# Recognition of a Fonsecaea EthD domain-containing protein by a nanobody

The target was an EthD domain-containing protein from Fonsecaea: MVYRVINLVYRSPNMTPEQFRHHYETVHAPLAVECTDPRNAPLSYTRRYVVDTGARPRGIAAPDFDCIAELTFRDEATWLRYLEGLTTGENGKRIAEDSLIFQRAAEAKLSAMELEETTVLSAETS

The starting binder was a 125-residue nanobody (VHH): QVQLQESGGGLVQAGGSLRLSCAASGHASSLWLSGWFRQAPGKEREFVGAIIWFLGKTSYADSVKDRFTISRDNAKNTVYLEMNNLKPEDTAVYYCAAVPYIPDNISIPDNYDYWGQGTQVTVSS

In silico complex, binder last:
Amino acid sequence: MVYRVINLVYRSPNMTPEQFRHHYETVHAPLAVECTDPRNAPLSYTRRYVVDTGARPRGIAAPDFDCIAELTFRDEATWLRYLEGLTTGENGKRIAEDSLIFQRAAEAKLSAMELEETTVLSAETS
Amino acid sequence: QVQLQESGGGLVQAGGSLRLSCAASGHASSLWLSGWFRQAPGKEREFVGAIIWFLGKTSYADSVKDRFTISRDNAKNTVYLEMNNLKPEDTAVYYCAAVPYIPDNISIPDNYDYWGQGTQVTVSS
Repeated sequence: MVYRVINLVYRSPNMTPEQFRHHYETVHAPLAVECTDPRNAPLSYTRRYVVDTGARPRGIAAPDFDCIAELTFRDEATWLRYLEGLTTGENGKRIAEDSLIFQRAAEAKLSAMELEETTVLSAETS
Repeated sequence: QVQLQESGGGLVQAGGSLRLSCAASGHASSLWLSGWFRQAPGKEREFVGAIIWFLGKTSYADSVKDRFTISRDNAKNTVYLEMNNLKPEDTAVYYCAAVPYIPDNISIPDNYDYWGQGTQVTVSS
């Protein structure tokens, strides 16, 4: 079992979805990696972008977020050291400043950071 | 945008207690560090204490340690400064401040991005 952290991310009103994805993938995510002490690095860091095809079944609400950022860690202690490293000092400043460029940082949903996962049905490919 | 508003100041006799509140409007989840500062007439703004939101960890200036307590209420997006055993030298305008990261030196006013307008605390002899 790994420790999973979920962050719901909302794009800046000043960016199209394509601009948001580009910035996140080429600037913010690499910056987060650069600012990370390798001893605290996540096992995975995944961004899942909402893609609006325009063909959603009637009555199914669109999500209000633009991206699900998921990180996995060996344990909670590693997550907390990772978070402290990205929120403290010059690295914390750089991350905070870049966050304001591409996302509505004040609206990010940190309440989904600690998850316990269970699986009811698993496909044969796992 | 984050706006900070202090309340709870007033006149109190020496030895008394007072509780200040700092309400954050907007999205407090982007505020990693909240601090309290004070400024007496003719003096520079002085660090009182700070709290890291996600850890609940507090730090205090030596002059107020053991008399002042900082706490938070995440549901109300509010930080409190509970002041006990007040002394005339605690008389000042008290400011709350915040910044969306944790600077290396939390006691420097220039390291905080957002400021309230201040609330007056007067401690009479």

Numbering runs sequentially along each chain, without an antibody scheme. No binder here was made or assayed; structures and outcomes alike were computed.

The site comprised helical surface and a short loop at target Thr88 and Gly89. From the binder's CDR3 loop, Ile102 formed backbone-to-backbone hydrogen bonds with target Thr87 and Gly89, while Pro100 and Tyr101 rested on the adjoining helix. CDR1 reached target Thr87, Ala105 and Ala106, and CDR2 met target Leu83. Each mutant was built on the baseline, the best binder up to that point.

## p.Ser30Pro/p.Tyr101Gly

Binder Ser30 had rested on target Ala105, and binder Tyr101 on target Gly92, Lys93 and Ala96. Compared with the baseline, the pair was predicted to reduce affinity greatly. No reliable binding mode emerged. Losing the aromatic ring was a plausible cause, although proline may also have distorted CDR1.

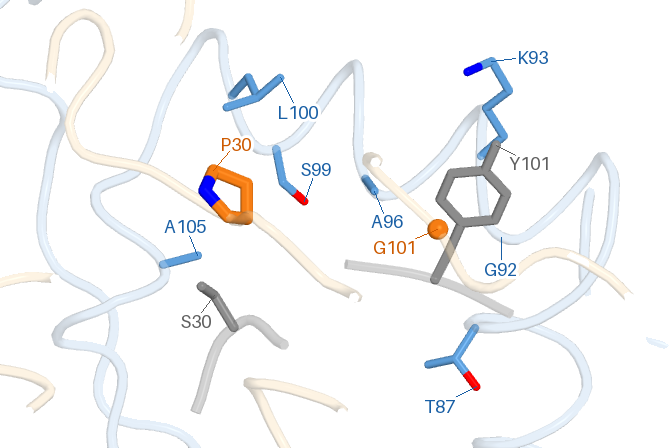
The p.Ser30Pro/p.Tyr101Gly substitutions, with old side chains gray, new ones orange, and target residues including Gly92, Lys93, Ala96 and Ala105 blue. Each close-up shows one of several predicted models, with close polar atoms joined by dashes; the description keeps to bonds found in a majority of the models.

## p.Ile102Ala

Besides making its backbone hydrogen bonds, binder Ile102 had lain against target Thr87 and Thr88. The alanine substitution severely compromised predicted affinity, and the mutant could not be placed with confidence. Alanine retains the same backbone groups, so the branched side chain probably supplied packing or held those groups in register.

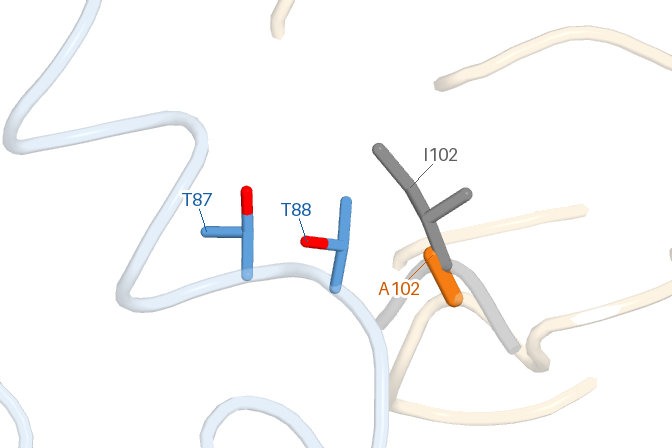
The p.Ile102Ala substitution beside target Thr87 and Thr88.

## p.Pro103Gln

Binder Pro103 had only grazed target Gly89. With glutamine there, the modelled hold on the target was much looser, and no dependable pose was found. So faint a contact did not explain the loss; the proline ring may have shaped the neighbouring CDR3 backbone.

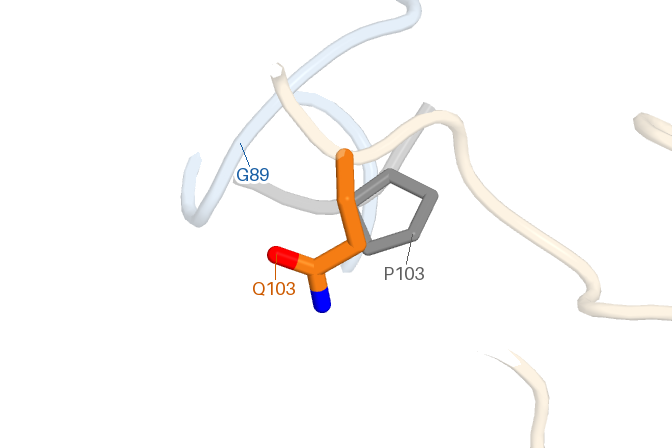
The p.Pro103Gln substitution near target Gly89.

## p.His27Met

Binder His27 had pressed against target Ala106 and hydrogen-bonded to its backbone. Methionine strengthened the computed interaction, and this mutant became the baseline.

Met27 merely brushed target Ala106. Elsewhere, binder Leu31 gained packing against target Leu83, while binder Trp32 lost its packing against target Thr87. The local contacts did not account for the gain, but a flexible side chain may have let CDR1 settle differently.

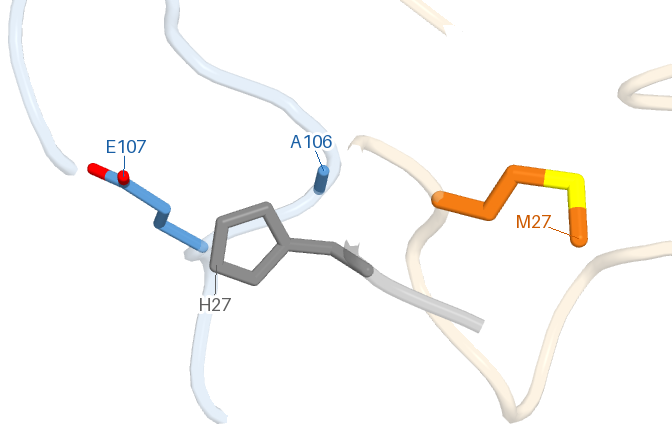
The p.His27Met substitution beside target Ala106 and Glu107.

## p.Phe54Ser/p.Tyr101Leu

Binder Phe54 had contacted target Leu83 and Glu84, while binder Tyr101 covered target Gly92, Lys93 and Ala96. Relative to the baseline, these substitutions were predicted to lower affinity sharply. No convincing complex resulted. Serine offers little nonpolar surface and leucine lacks a flat face, so either change could have been responsible.

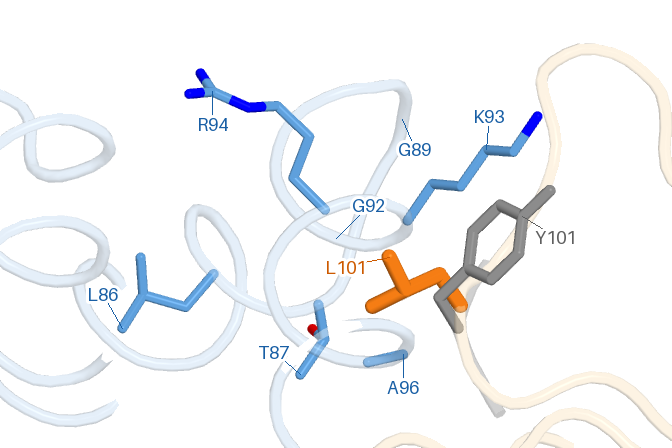
The p.Tyr101Leu substitution, overlaid on the earlier pose, near target Gly92, Lys93 and Ala96.

## p.Ser30Ile/p.Pro100Gly

Binder Ser30 had made only glancing contact with target Leu110, and binder Pro100 had sat on target Ala96. The double substitution boosted predicted affinity and was carried forward with Met27.

The pose shifted. Binder Ile30 nestled against target Ala105 and Ala106, whereas binder Gly100 scarcely reached target Ala96. Target Ala106 also gained packing from binder Met27 and a hydrogen bond to its backbone from binder Ser29. Binder Trp32 replaced binder Leu31 against target Leu83, and binder Tyr101 left target Ala96. Isoleucine plausibly suited the nonpolar alanine patch while glycine allowed the repositioning, but their contributions were not separated.

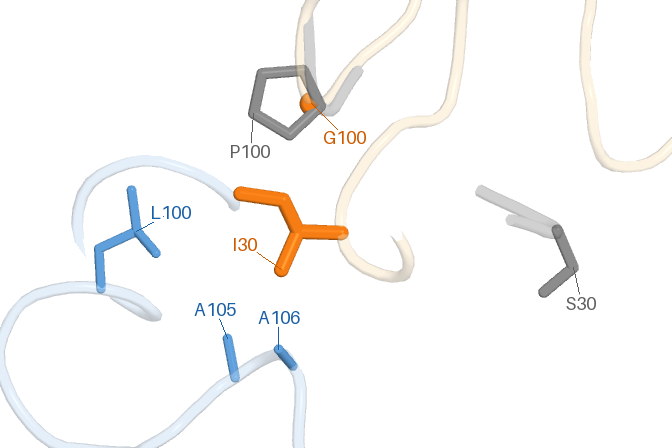
The p.Ser30Ile/p.Pro100Gly substitutions near target Leu100, Ala105 and Ala106, with the old binder overlaid on the new pose.

## p.Tyr101Arg

Binder Tyr101 now lay across target Gly89, Gly92 and Lys93. On changing it to arginine, the expected grip became far looser, with no trustworthy pose. Glycines expose backbone that a flat ring can cover. Arginine probably fitted this surface poorly, and would have brought positive charge near target Lys93.

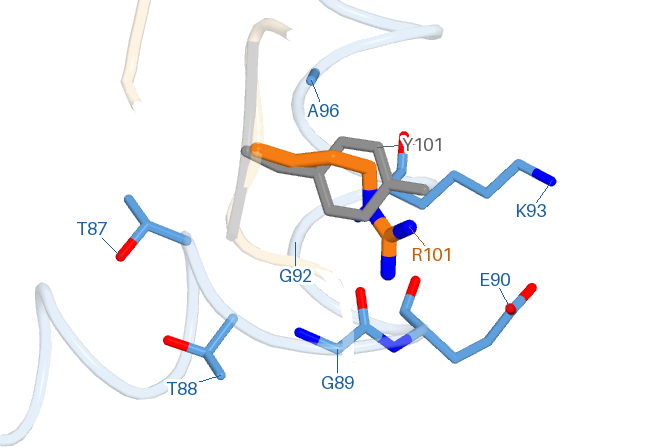
The p.Tyr101Arg substitution, overlaid on the earlier pose, near target Gly89, Gly92 and Lys93.

## p.Gly100Tyr/p.Pro103Ala

Binder Gly100 and Pro103 had lightly touched target Ala96 and Gly89, respectively. Replacing both greatly weakened the modelled interaction.

Binder Tyr100 nevertheless lay against target Ala96 and Glu97 and hydrogen-bonded to the latter, while binder Ala103 made no lasting contact. Binder Ile102 gained packing with target Thr87, but binder Trp32 and Phe54 lost target Leu83 and Leu80, respectively. Added bulk, loss of the proline's constraint, or both may have disturbed the wider fit.

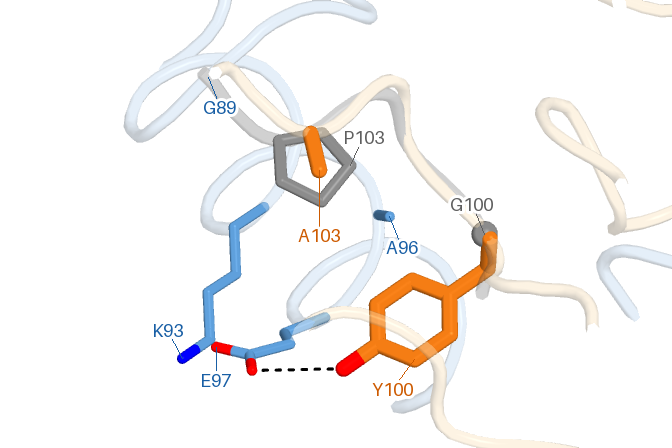
The p.Gly100Tyr/p.Pro103Ala substitutions with target Gly89, Lys93, Ala96 and Glu97.

## p.Ile30Ser/p.Trp32Leu

Binder Ile30 had covered target Ala105 and Ala106, and binder Trp32 had spanned target Leu83 and Thr87. This mutant was predicted to have lower affinity than the baseline.

Binder Ser30 hardly reached target Ala105, and binder Leu32 retained only target Thr87. Binder Ile102 again gained packing with target Thr87, and binder Phe54 lost target Leu80. Uncovering the alanine patch was a likely cost, though the loss of tryptophan could have contributed.

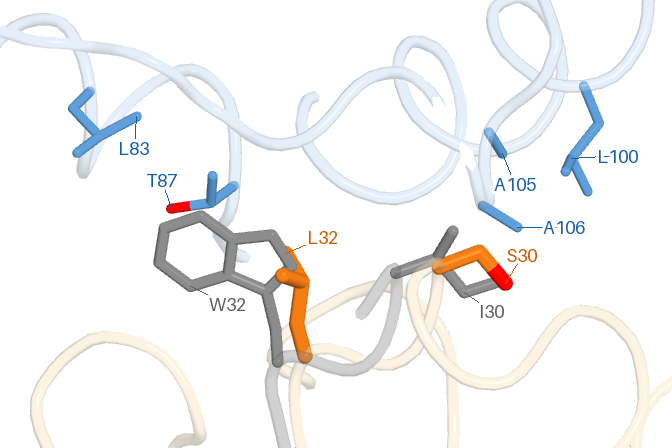
The p.Ile30Ser/p.Trp32Leu substitutions with target Leu83, Thr87, Ala105 and Ala106.

## p.Gly100Lys/p.Asp104Glu

Binder Gly100 had skimmed target Ala96, as binder Asp104 had target Thr88 and Gly89. The paired substitutions compromised computed affinity.

Contacts grew all the same: binder Lys100 met target Ala96, Glu97 and Leu100, binder Glu104 met target Gly89, and binder Ile102 leaned on target Thr87. The backbone freedom of glycine may have been worth more than the extra packing, although neither substitution was examined alone.

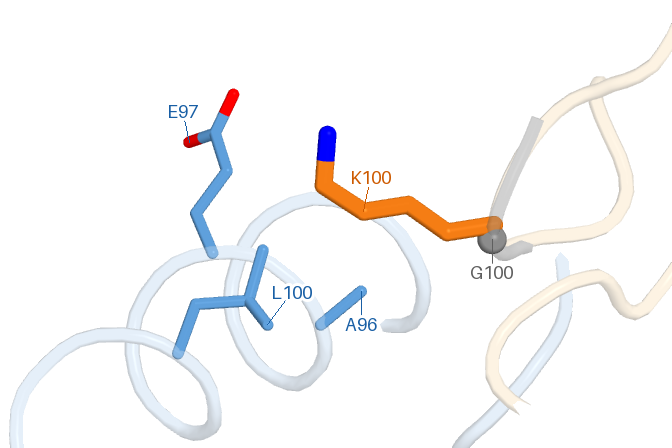
The p.Gly100Lys substitution beside target Ala96, Glu97 and Leu100.

## p.Trp32Lys/p.Phe54Leu

Binder Trp32 had contacted target Leu83 and Thr87, and binder Phe54 target Leu80 and Leu83. With lysine and leucine in their places, the predicted hold was tighter, and both joined the baseline.

Binder Lys32 kept only target Thr87, and binder Leu54 only target Leu83. The reduced contacts did not explain the improvement. Perhaps slimmer side chains were more easily accommodated at this edge of the site.

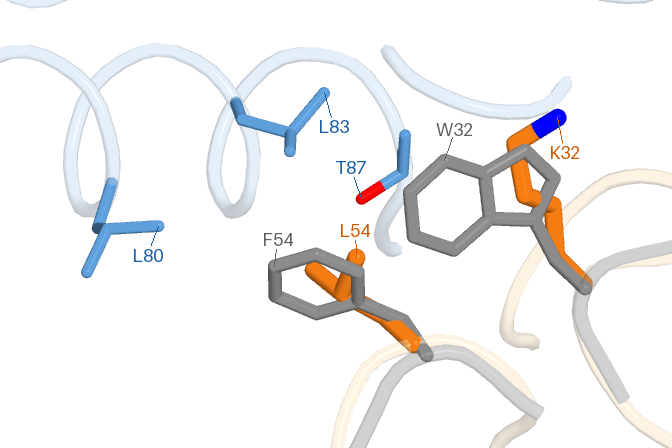
The p.Trp32Lys/p.Phe54Leu substitutions with target Leu80, Leu83 and Thr87.

## p.Ser29Lys/p.Lys32Leu

Binder Ser29 had hydrogen-bonded to the backbone of target Ala106, and binder Lys32 had rested on target Thr87. These substitutions left the modelled interaction essentially unchanged and were not retained.

Binder Lys29 traded the hydrogen bond for packing against target Ala106, binder Leu32 still met target Thr87, and binder Leu54 lost target Leu83. Unless opposing effects cancelled, neither that hydrogen bond nor the charge at binder position 32 seemed essential.

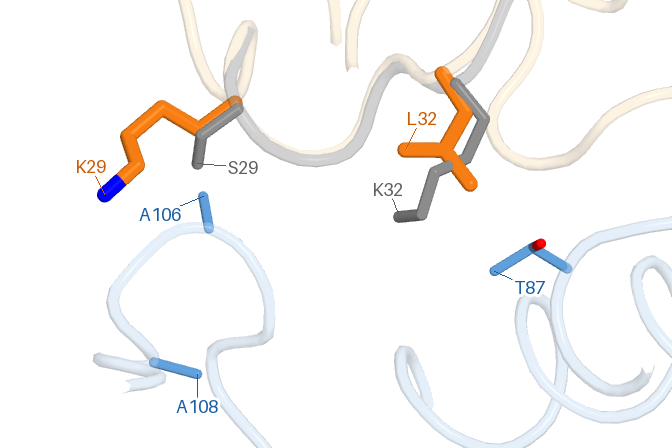
The p.Ser29Lys/p.Lys32Leu substitutions with target Thr87, Ala106 and Ala108.

## p.Ile102Val/p.Asp104Glu

Binder Ile102 had bonded to the backbone of target Thr87 and Gly89 and lain against target Thr88; binder Asp104 had brushed target Thr88 and Gly89. The mutant was predicted to roughly preserve the affinity of the baseline, which stayed in place.

Binder Val102 kept the hydrogen bonds and the packing, and binder Glu104 grazed target Gly89. Valine shares the β-branching of isoleucine, which alanine lacks, suggesting that this shape supported the backbone pairing.

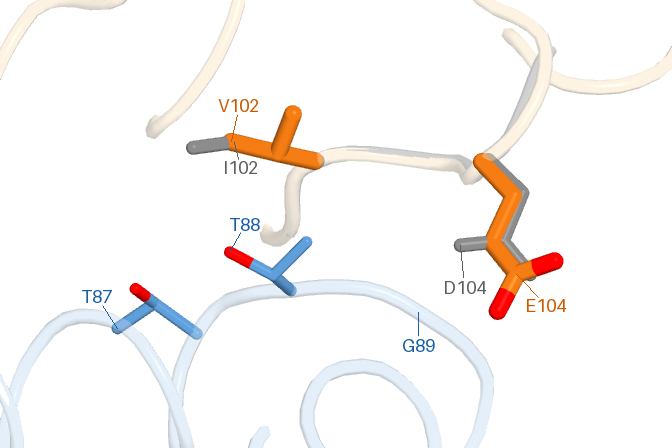
The p.Ile102Val/p.Asp104Glu substitutions beside target Thr87, Thr88 and Gly89.

## p.Ser29Gly

Binder Ser29 had supplied a hydrogen bond to the backbone of target Ala106. The glycine substitution spared predicted affinity, and the baseline stood. Binder Gly29 made only faint contact with target Ala106, while binder Ile30 gained target Leu100. The bond apparently contributed little, or the new packing offset its loss.

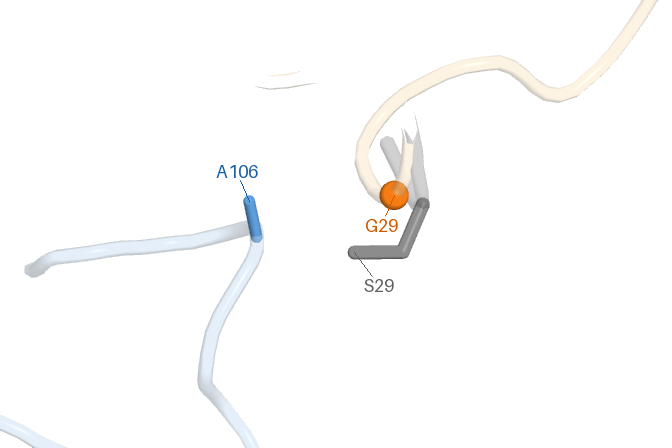
The p.Ser29Gly substitution near target Ala106.

## p.Tyr101His

Binder Tyr101 had rested on target Gly92 and Lys93. With histidine, the computed hold was far looser, and the binding mode became uncertain. A smaller, more polar ring thus fared like glycine, leucine and arginine, suggesting that the surface favored the particular size and chemistry of tyrosine.

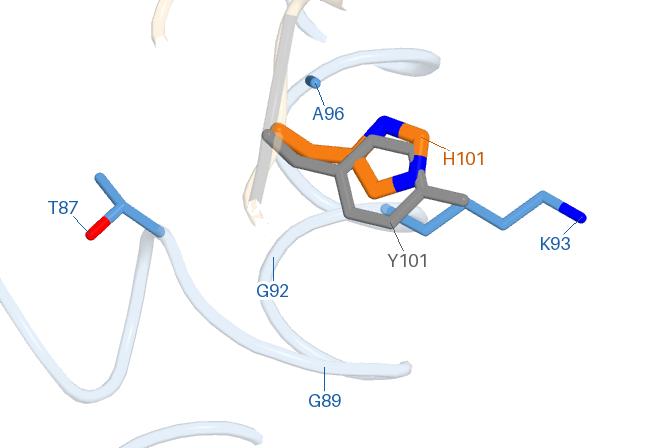
The p.Tyr101His substitution, overlaid on the earlier pose, near target Gly92, Lys93 and Ala96.

## The resulting design

The best design overall carried p.His27Met/p.Ser30Ile/p.Trp32Lys/p.Phe54Leu/p.Pro100Gly. It was predicted to bind far better than the starting nanobody, through a confidently modelled interface.

Its sequence was: QVQLQESGGGLVQAGGSLRLSCAASGMASILKLSGWFRQAPGKEREFVGAIIWLLGKTSYADSVKDRFTISRDNAKNTVYLEMNNLKPEDTAVYYCAAVGYIPDNISIPDNYDYWGQGTQVTVSS

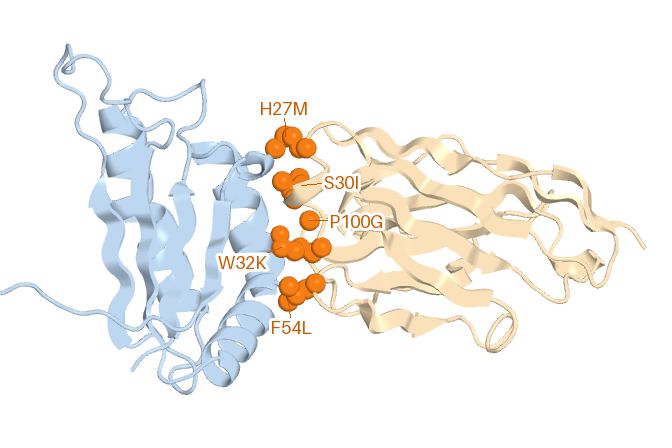
The whole final complex, with the target pale blue, the binder pale orange, and side chains that differ from the start as orange spheres.

## What the target asked of a binder

The predictions favored an interface anchored by binder CDR3: Tyr101 over target Gly92 and Lys93, then isoleucine or valine at 102, resting on target Thr88 and pairing with the backbone of target Thr87 and Gly89. Binder Gly100 and Pro103 were the preferred flanking residues, probably for the loop shape they allowed.

In CDR1, the favored designs placed nonpolar Met27 and Ile30 on the patch formed by target Ala105 and Ala106, while binder position 29 tolerated variety. Binder Lys32 and Leu54, facing target Thr87 and Leu83, were together preferred to the original aromatics, and leucine also appeared acceptable at 32.

The predictions argued against replacing binder Tyr101 or Pro103 and against trimming position 102 to alanine. On the less direct evidence of paired substitutions, they also disfavored serine at binder position 30 and large side chains at 100, even when the latter added contacts.